User: A glutamine sits among hydrophobic and acidic residues on a helical face of my target, an HPt domain-containing protein from a Rhodospirillaceae bacterium. How does this nanobody meet it?

Target: MWSSGRLEMDKITMANDPQDLSQKLAHLQAKYIAQFESRFDNITAALELLQGQNSLEDKAEGLKTLEYLTHKLAGSGATYGFPEITLAAKKIERACLQIKKTGQTLSTKDYDQLVLLVQDLAEAKPEN

Starting nanobody: QVQLQESGGGLEQAGDSLRLSCAASGLTLSLYVMGWFRQAPGKEREFVAYIILFINSTYYTNSVKGRFTISRDNAKNTVYLQMNSLKPEDTAVYYCARVRNLRLVDILEGADYWGQGTQVTVSS

Predicted complex (target, then binder):
Amino acid sequence: MWSSGRLEMDKITMANDPQDLSQKLAHLQAKYIAQFESRFDNITAALELLQGQNSLEDKAEGLKTLEYLTHKLAGSGATYGFPEITLAAKKIERACLQIKKTGQTLSTKDYDQLVLLVQDLAEAKPEN
Amino acid sequence: QVQLQESGGGLEQAGDSLRLSCAASGLTLSLYVMGWFRQAPGKEREFVAYIILFINSTYYTNSVKGRFTISRDNAKNTVYLQMNSLKPEDTAVYYCARVRNLRLVDILEGADYWGQGTQVTVSS
Repeated sequence: MWSSGRLEMDKITMANDPQDLSQKLAHLQAKYIAQFESRFDNITAALELLQGQNSLEDKAEGLKTLEYLTHKLAGSGATYGFPEITLAAKKIERACLQIKKTGQTLSTKDYDQLVLLVQDLAEAKPEN
Repeated sequence: QVQLQESGGGLEQAGDSLRLSCAASGLTLSLYVMGWFRQAPGKEREFVAYIILFINSTYYTNSVKGRFTISRDNAKNTVYLQMNSLKPEDTAVYYCARVRNLRLVDILEGADYWGQGTQVTVSS
């Protein structure tokens, strides 16, 4: 799903014309943001597995998936010039790791925290 | 830039139904938690219901459970409050807002983008 943003950024920095570099960077940033909705949908699907009516197995899978997706998102946001996305995704990832370390069943407080952190991630998206 | 506009209020009789709308501009509601609140004359603003739009989960204060239903239309960027079996005690100005705290003791704190409100009056 995610391509190597570093390689594409390296190609941009090798261009001869500064105006051309700026346009190519803007295009890559626009593509990254256009893909954000699909990435956010995957994150919300993982969050849905954490709802109280679901099995312990589904909740464990949801937590694992949420941690993985937000780790990947955090690793790419700053590279494309969106540090707010990286920061918001890191908070979700850290919360998932802390919940996993306790070894306890996901509490209502834990779920509420994750819901609000996912809302913060949605807000970190630049306005179109 | 962000505007929430409540509408649909009016004068109703006890037992009647009414549907409120909260239309948004400058904010894509499907990405957020949205809430309905109300303020009766001489009373503090109180929580009524919220919807977590990105996972379609809802929560209601006890006094409205079974009578009120919060819903949405993403294409119209609008959240609704369907109010059935209205009581005089439901008389209030109704507001919508984005929710930033899910604990009921804190739910008014940090709520933002408050609309101007719509008056609902229920006579016996």

Advisor: That glutamine is Q119, numbering each chain sequentially, with no antibody scheme. The nanobody's V33 and V99 hydrogen-bond to it through their backbones, and Y32 and F54 rest against it. Nearby, the binder's R98 and R100 form salt bridges with the target's E123. All structures and binding changes here are computed, and none is confirmed by measurement. Each round mutates the parent, the best design so far.

User: What does V99P do?

Advisor: It is predicted to diminish binding sharply. The CDR3 backbone bonds to the target's Q119 here, and the mutant has no reliable pose. Proline lacks an amide hydrogen and restricts the backbone, which may disrupt that bond.

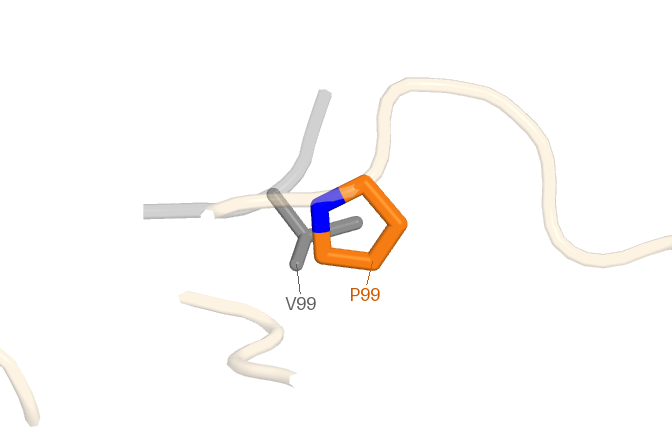
V99P, with no target residue near enough to draw; close-ups show old side chains gray, new ones orange and target residues blue. Here and below, any dashes link polar atoms that lie close in one sampled model; only those that persist from model to model count as bonds in the text.

User: And Y32N+F54A?

Advisor: Predicted binding is greatly diminished, and the pose becomes uncertain. Both original rings touch the target's Q119, and F54 in CDR2 also covers T44, L47, V115 and V118. Losing that much hydrophobic surface is plausibly costly, though neither mutation is tested alone.

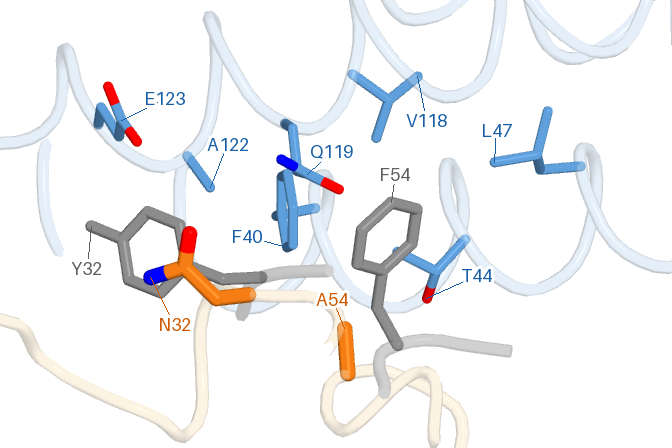
Y32N+F54A, with target residues including F40, L47 and Q119.

User: What about I55M?

Advisor: It is predicted to diminish binding. I55 in CDR2 lies against the target's T44, L47 and E48, while the mutant cannot be placed confidently. Methionine's flexible, unbranched chain may fit less snugly.

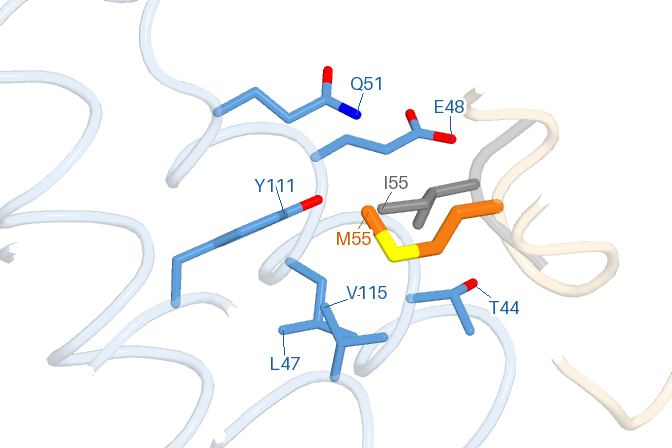
I55M near the target's T44, L47 and E48.

User: How does Y32F+I55L fare?

Advisor: The pair is predicted to boost binding and becomes the parent. In CDR1, F32 keeps the target's Q119 and adds E123, while L55 keeps L47 and E48 but leaves T44. Dropping the hydroxyl or moving the branch point could improve the fit; their shares cannot be separated.

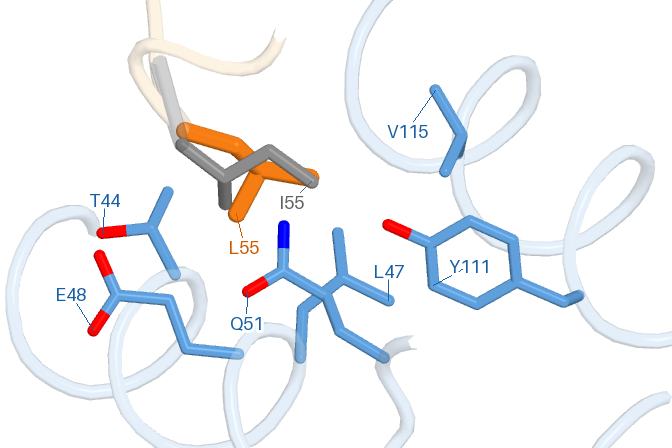
I55L with the target's T44, L47 and E48.

User: What happens with S57D+V99T?

Advisor: Modelled binding is strongly diminished, with no dependable pose. S57 in CDR2 only grazes the target's Q51, and V99 has a backbone bond to Q119. Aspartate brings negative charge toward an acidic face, and threonine makes a hydrophobic position polar. Either could be responsible.

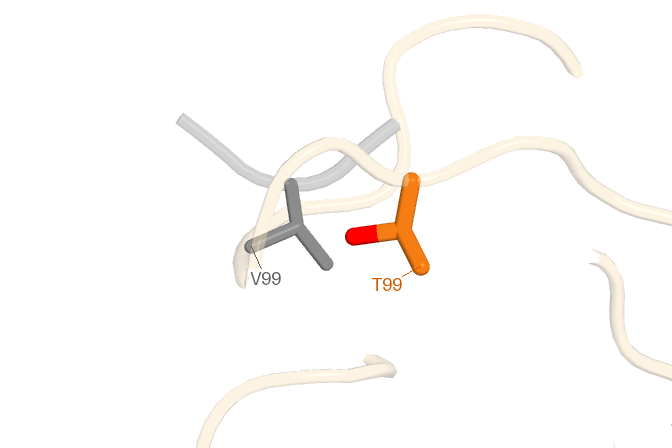
V99T, with no target residue close enough to show.

User: And L31F+L102F?

Advisor: Binding is predicted to stay about the same, so the parent stands. F31 in CDR1 adds the target's E37 to F40 and A122, and F102 in CDR3 touches D112, V115 and L116, as leucine does. Elsewhere, the binder's F32 reaches A122, L55 reaches V115, and R100 gains a backbone bond to Q119. More contact need not mean a better design.

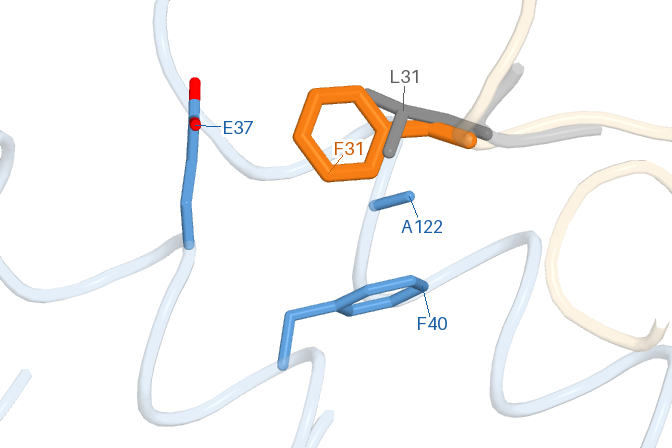
L31F beside the target's E37, F40 and A122.

User: What of L55D+Y113F?

Advisor: This is predicted to diminish binding. The binder's position 113 skims the target's E123 either way, but D55 gives up L47 and E48 and only brushes Y111. The pose shifts, and the binder's L31 loses F40 and A122 while S30 and F32 find new contacts. Repulsion between D55 and E48 is a plausible, unisolated cause.

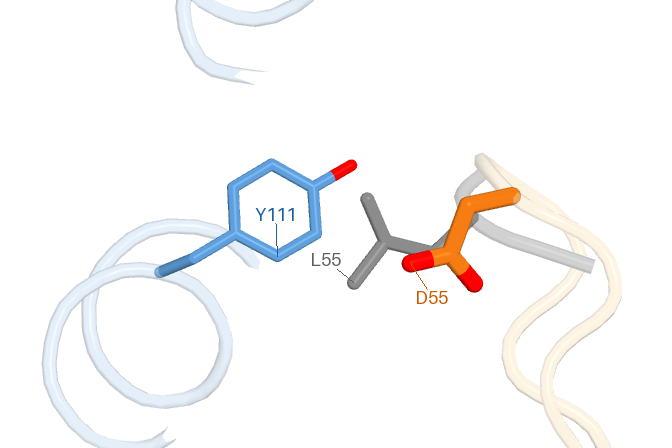
L55D and the target's Y111, with the old binder overlaid on the new pose.

User: How about F32M+L102R?

Advisor: The prediction is greatly diminished binding. M32 retains the target's Q119 and E123, but R102 trades leucine's packing for glancing contacts with K109, D112, Q113 and L116. The binder's F54 also loses L47, although L55 regains T44. Arginine may suit the V115 and L116 patch poorly despite the acid nearby, but methionine could share the blame.

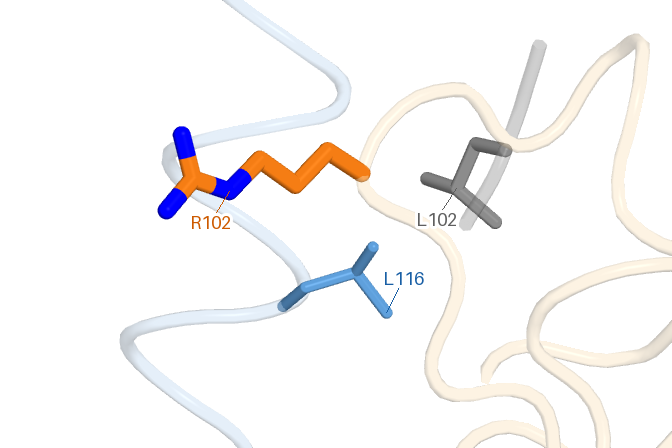
L102R and the target's L116, with the old binder overlaid on the new pose.

User: What does L31H+L102Y do?

Advisor: It is predicted to boost binding, and both mutations carry forward. H31 keeps the target's F40 and A122 and hydrogen-bonds to E37. Y102 keeps leucine's packing and hydrogen-bonds to D112. The gains at the binder's F32, L55 and R100 match those with L31F+L102F, so the difference probably lies in rings that can also bond to acids.

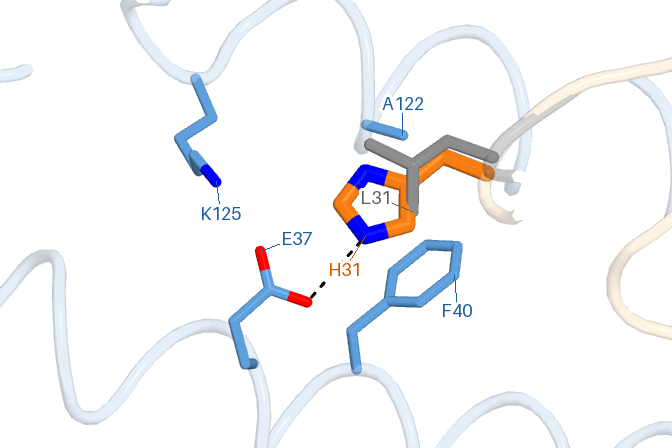
L31H with the target's E37, F40, A122 and K125.

User: And V99I?

Advisor: Predicted binding gets a boost, making this the parent. By now V99 makes only faint contact with the target's Q119, and I99 restores the backbone bond. The larger side chain presumably helps indirectly, by positioning the loop.

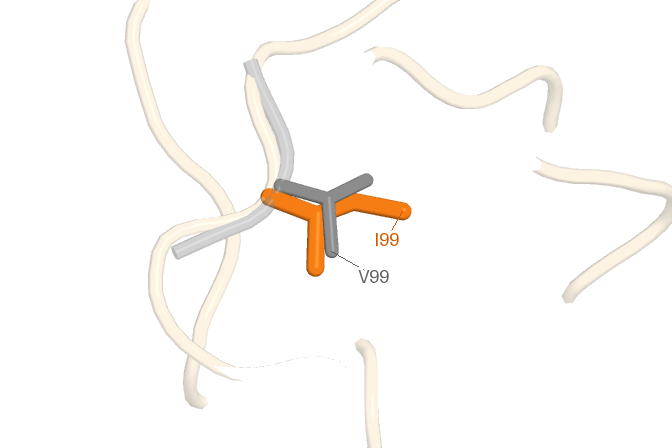
V99I, with no target residue within drawing range.

User: What about S57T?

Advisor: Essentially no change in binding is predicted, and serine stays. Both side chains just graze the target's Q51, so the extra methyl seems to have little to work with.

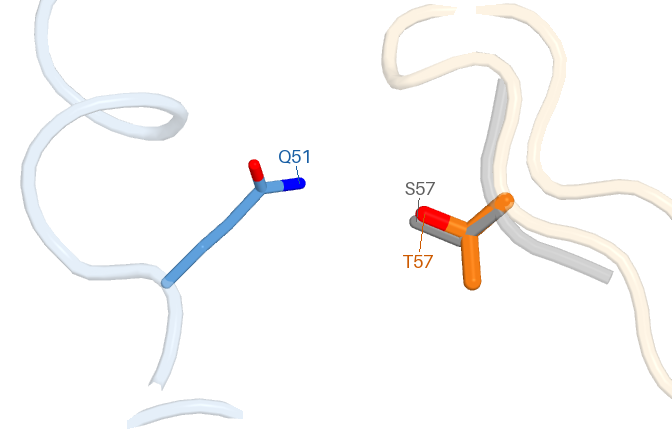
S57T beside the target's Q51.

User: How does I99L compare?

Advisor: Modelled binding holds about level, and I99 remains. Leucine preserves the backbone bond to the target's Q119, suggesting either isomer can support the loop. The binder's R100 gains a salt bridge with D120, without evident benefit.

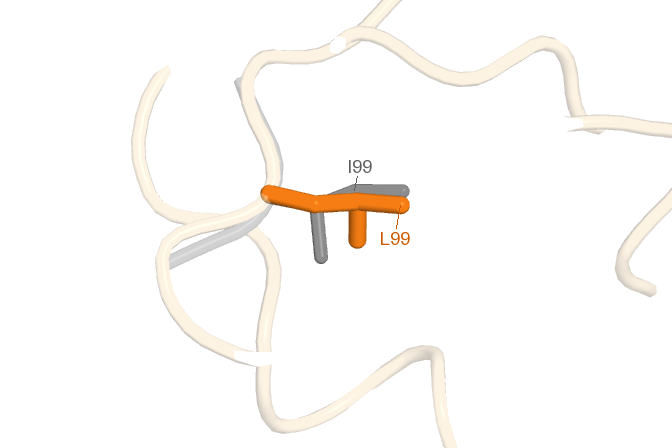
I99L, with no target residue near enough to appear.

User: What happens with Y102Q?

Advisor: It is predicted to diminish binding severely. Glutamine loses the hydrogen bond to the target's D112 and scarcely reaches D112, V115 or L116. The binder's F32, F54 and L55 also lose A122, F40 and V115, respectively. Polarity apparently cannot replace a broad packing surface here.

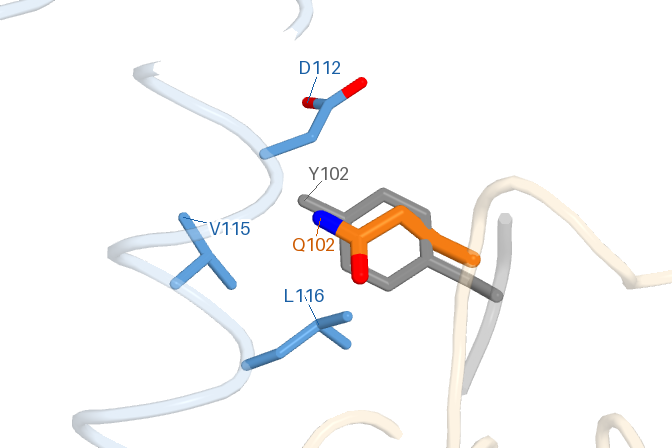
Y102Q with the target's D112, V115 and L116.

User: And F54R?

Advisor: Expected binding is greatly diminished, and no trustworthy pose emerges. The parent's F54 nestles among the target's F40, T44, L47, V115, V118 and Q119. Burying a charge in such a hydrophobic hollow is probably costly.

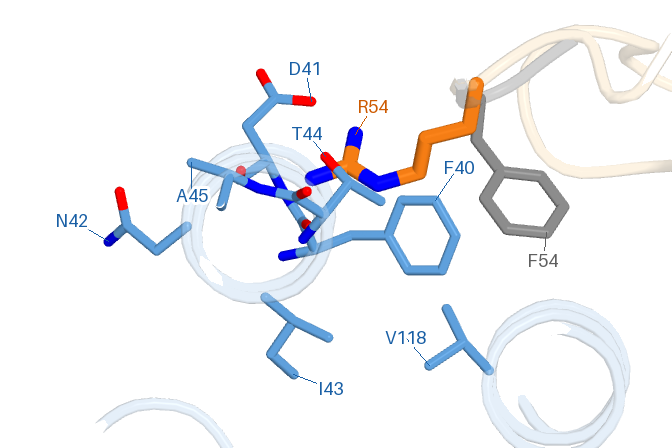
F54R overlaid on the parent's pose, with target residues including F40, T44 and V118.

User: What of G26Y+N101V?

Advisor: Together they are predicted to diminish binding steeply, leaving the pose unresolved. G26 in CDR1 lightly touches the target's E127, and N101 in CDR3 rests on L116. These contacts explain little, though glycine and asparagine can adopt backbone shapes that their replacements resist.

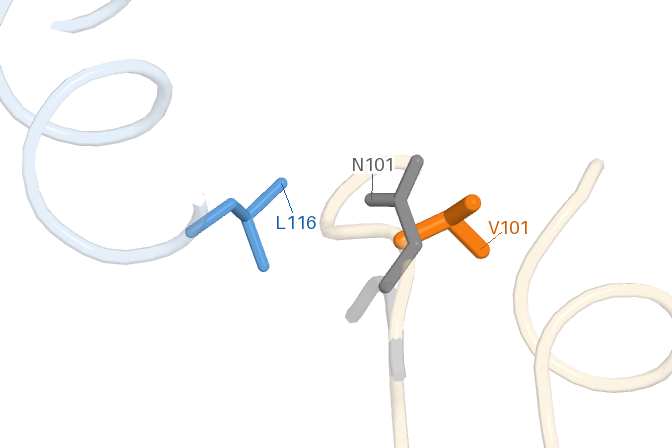
N101V beside the target's L116.

User: How does H31L fare?

Advisor: Predicted binding is sharply diminished. Leucine still meets the target's F40 and A122 but loses both packing and the hydrogen bond with E37. This single reversal shows histidine's own value in the current parent, likely through that bond.

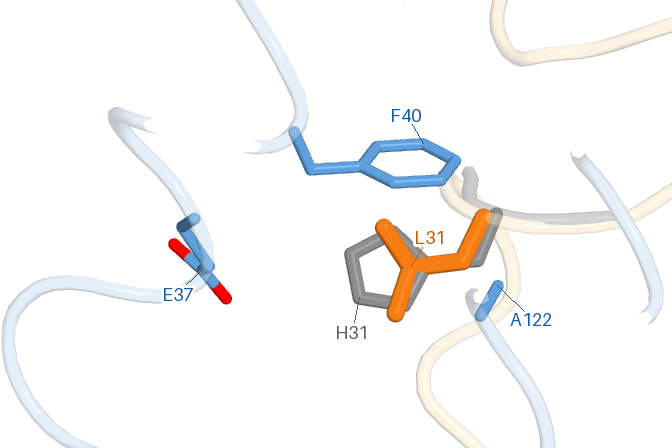
H31L with the target's E37, F40 and A122.

User: And F32P+R98K?

Advisor: They are predicted to diminish binding heavily, with no credible pose. In the parent, F32 covers the target's Q119, A122 and E123, and R98 in CDR3 pairs with E123. Proline removes the ring and may distort the neighbouring V33 backbone, while lysine keeps the charge with different geometry. Either might account for the loss.

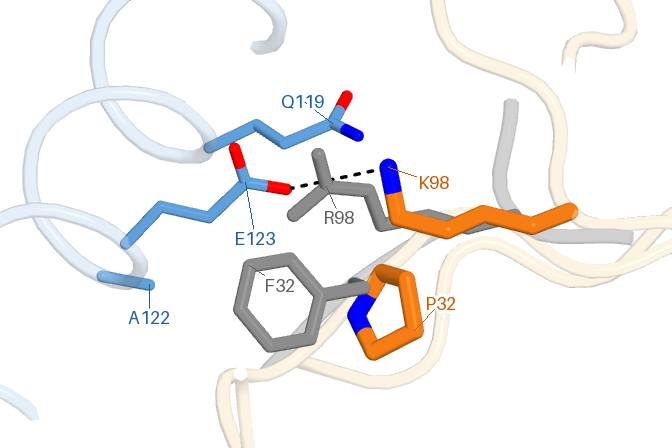
F32P+R98K with the target's Q119, A122 and E123.

User: Which design is best overall?

Advisor: The one carrying L31H+Y32F+I55L+V99I+L102Y. These mutations are predicted to boost binding greatly over the start, and the modelled interface is confident.

Final nanobody: QVQLQESGGGLEQAGDSLRLSCAASGLTLSHFVMGWFRQAPGKEREFVAYIILFLNSTYYTNSVKGRFTISRDNAKNTVYLQMNSLKPEDTAVYYCARIRNYRLVDILEGADYWGQGTQVTVSS

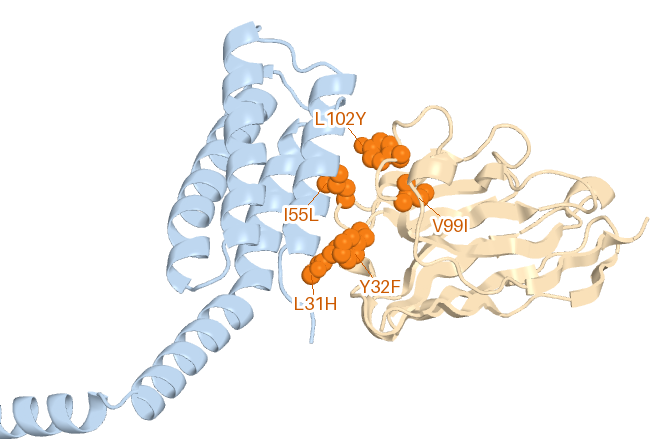
The final complex, with the target pale blue, the binder pale orange and side chains differing from the start as orange spheres.

User: What does this target want from a binder?

Advisor: The predictions favor a hydrophobic centre with polar partners at its acidic rim. The target's Q119 takes backbone bonds from the binder's V33, I99 and R100, with isoleucine or leucine preferred at 99. The binder's F54 fills the hydrophobic hollow, flanked by I52 and L55, and F32 lies across the target's Q119, A122 and E123.

At the rim, they favor rings that both pack and hydrogen-bond: the binder's H31 for the target's E37, and Y102 for D112. The binder's R98 and R103 add salt bridges to E123 and D112, while position 57 accepts serine or threonine.

They disfavor proline at the binder's 99, arginine at 54, methionine at 55, glutamine at 102 and a return to leucine at 31. On the weaker evidence of paired mutations, they also argue against shrinking the rings at 32 and 54, or placing charge at 55 or 102.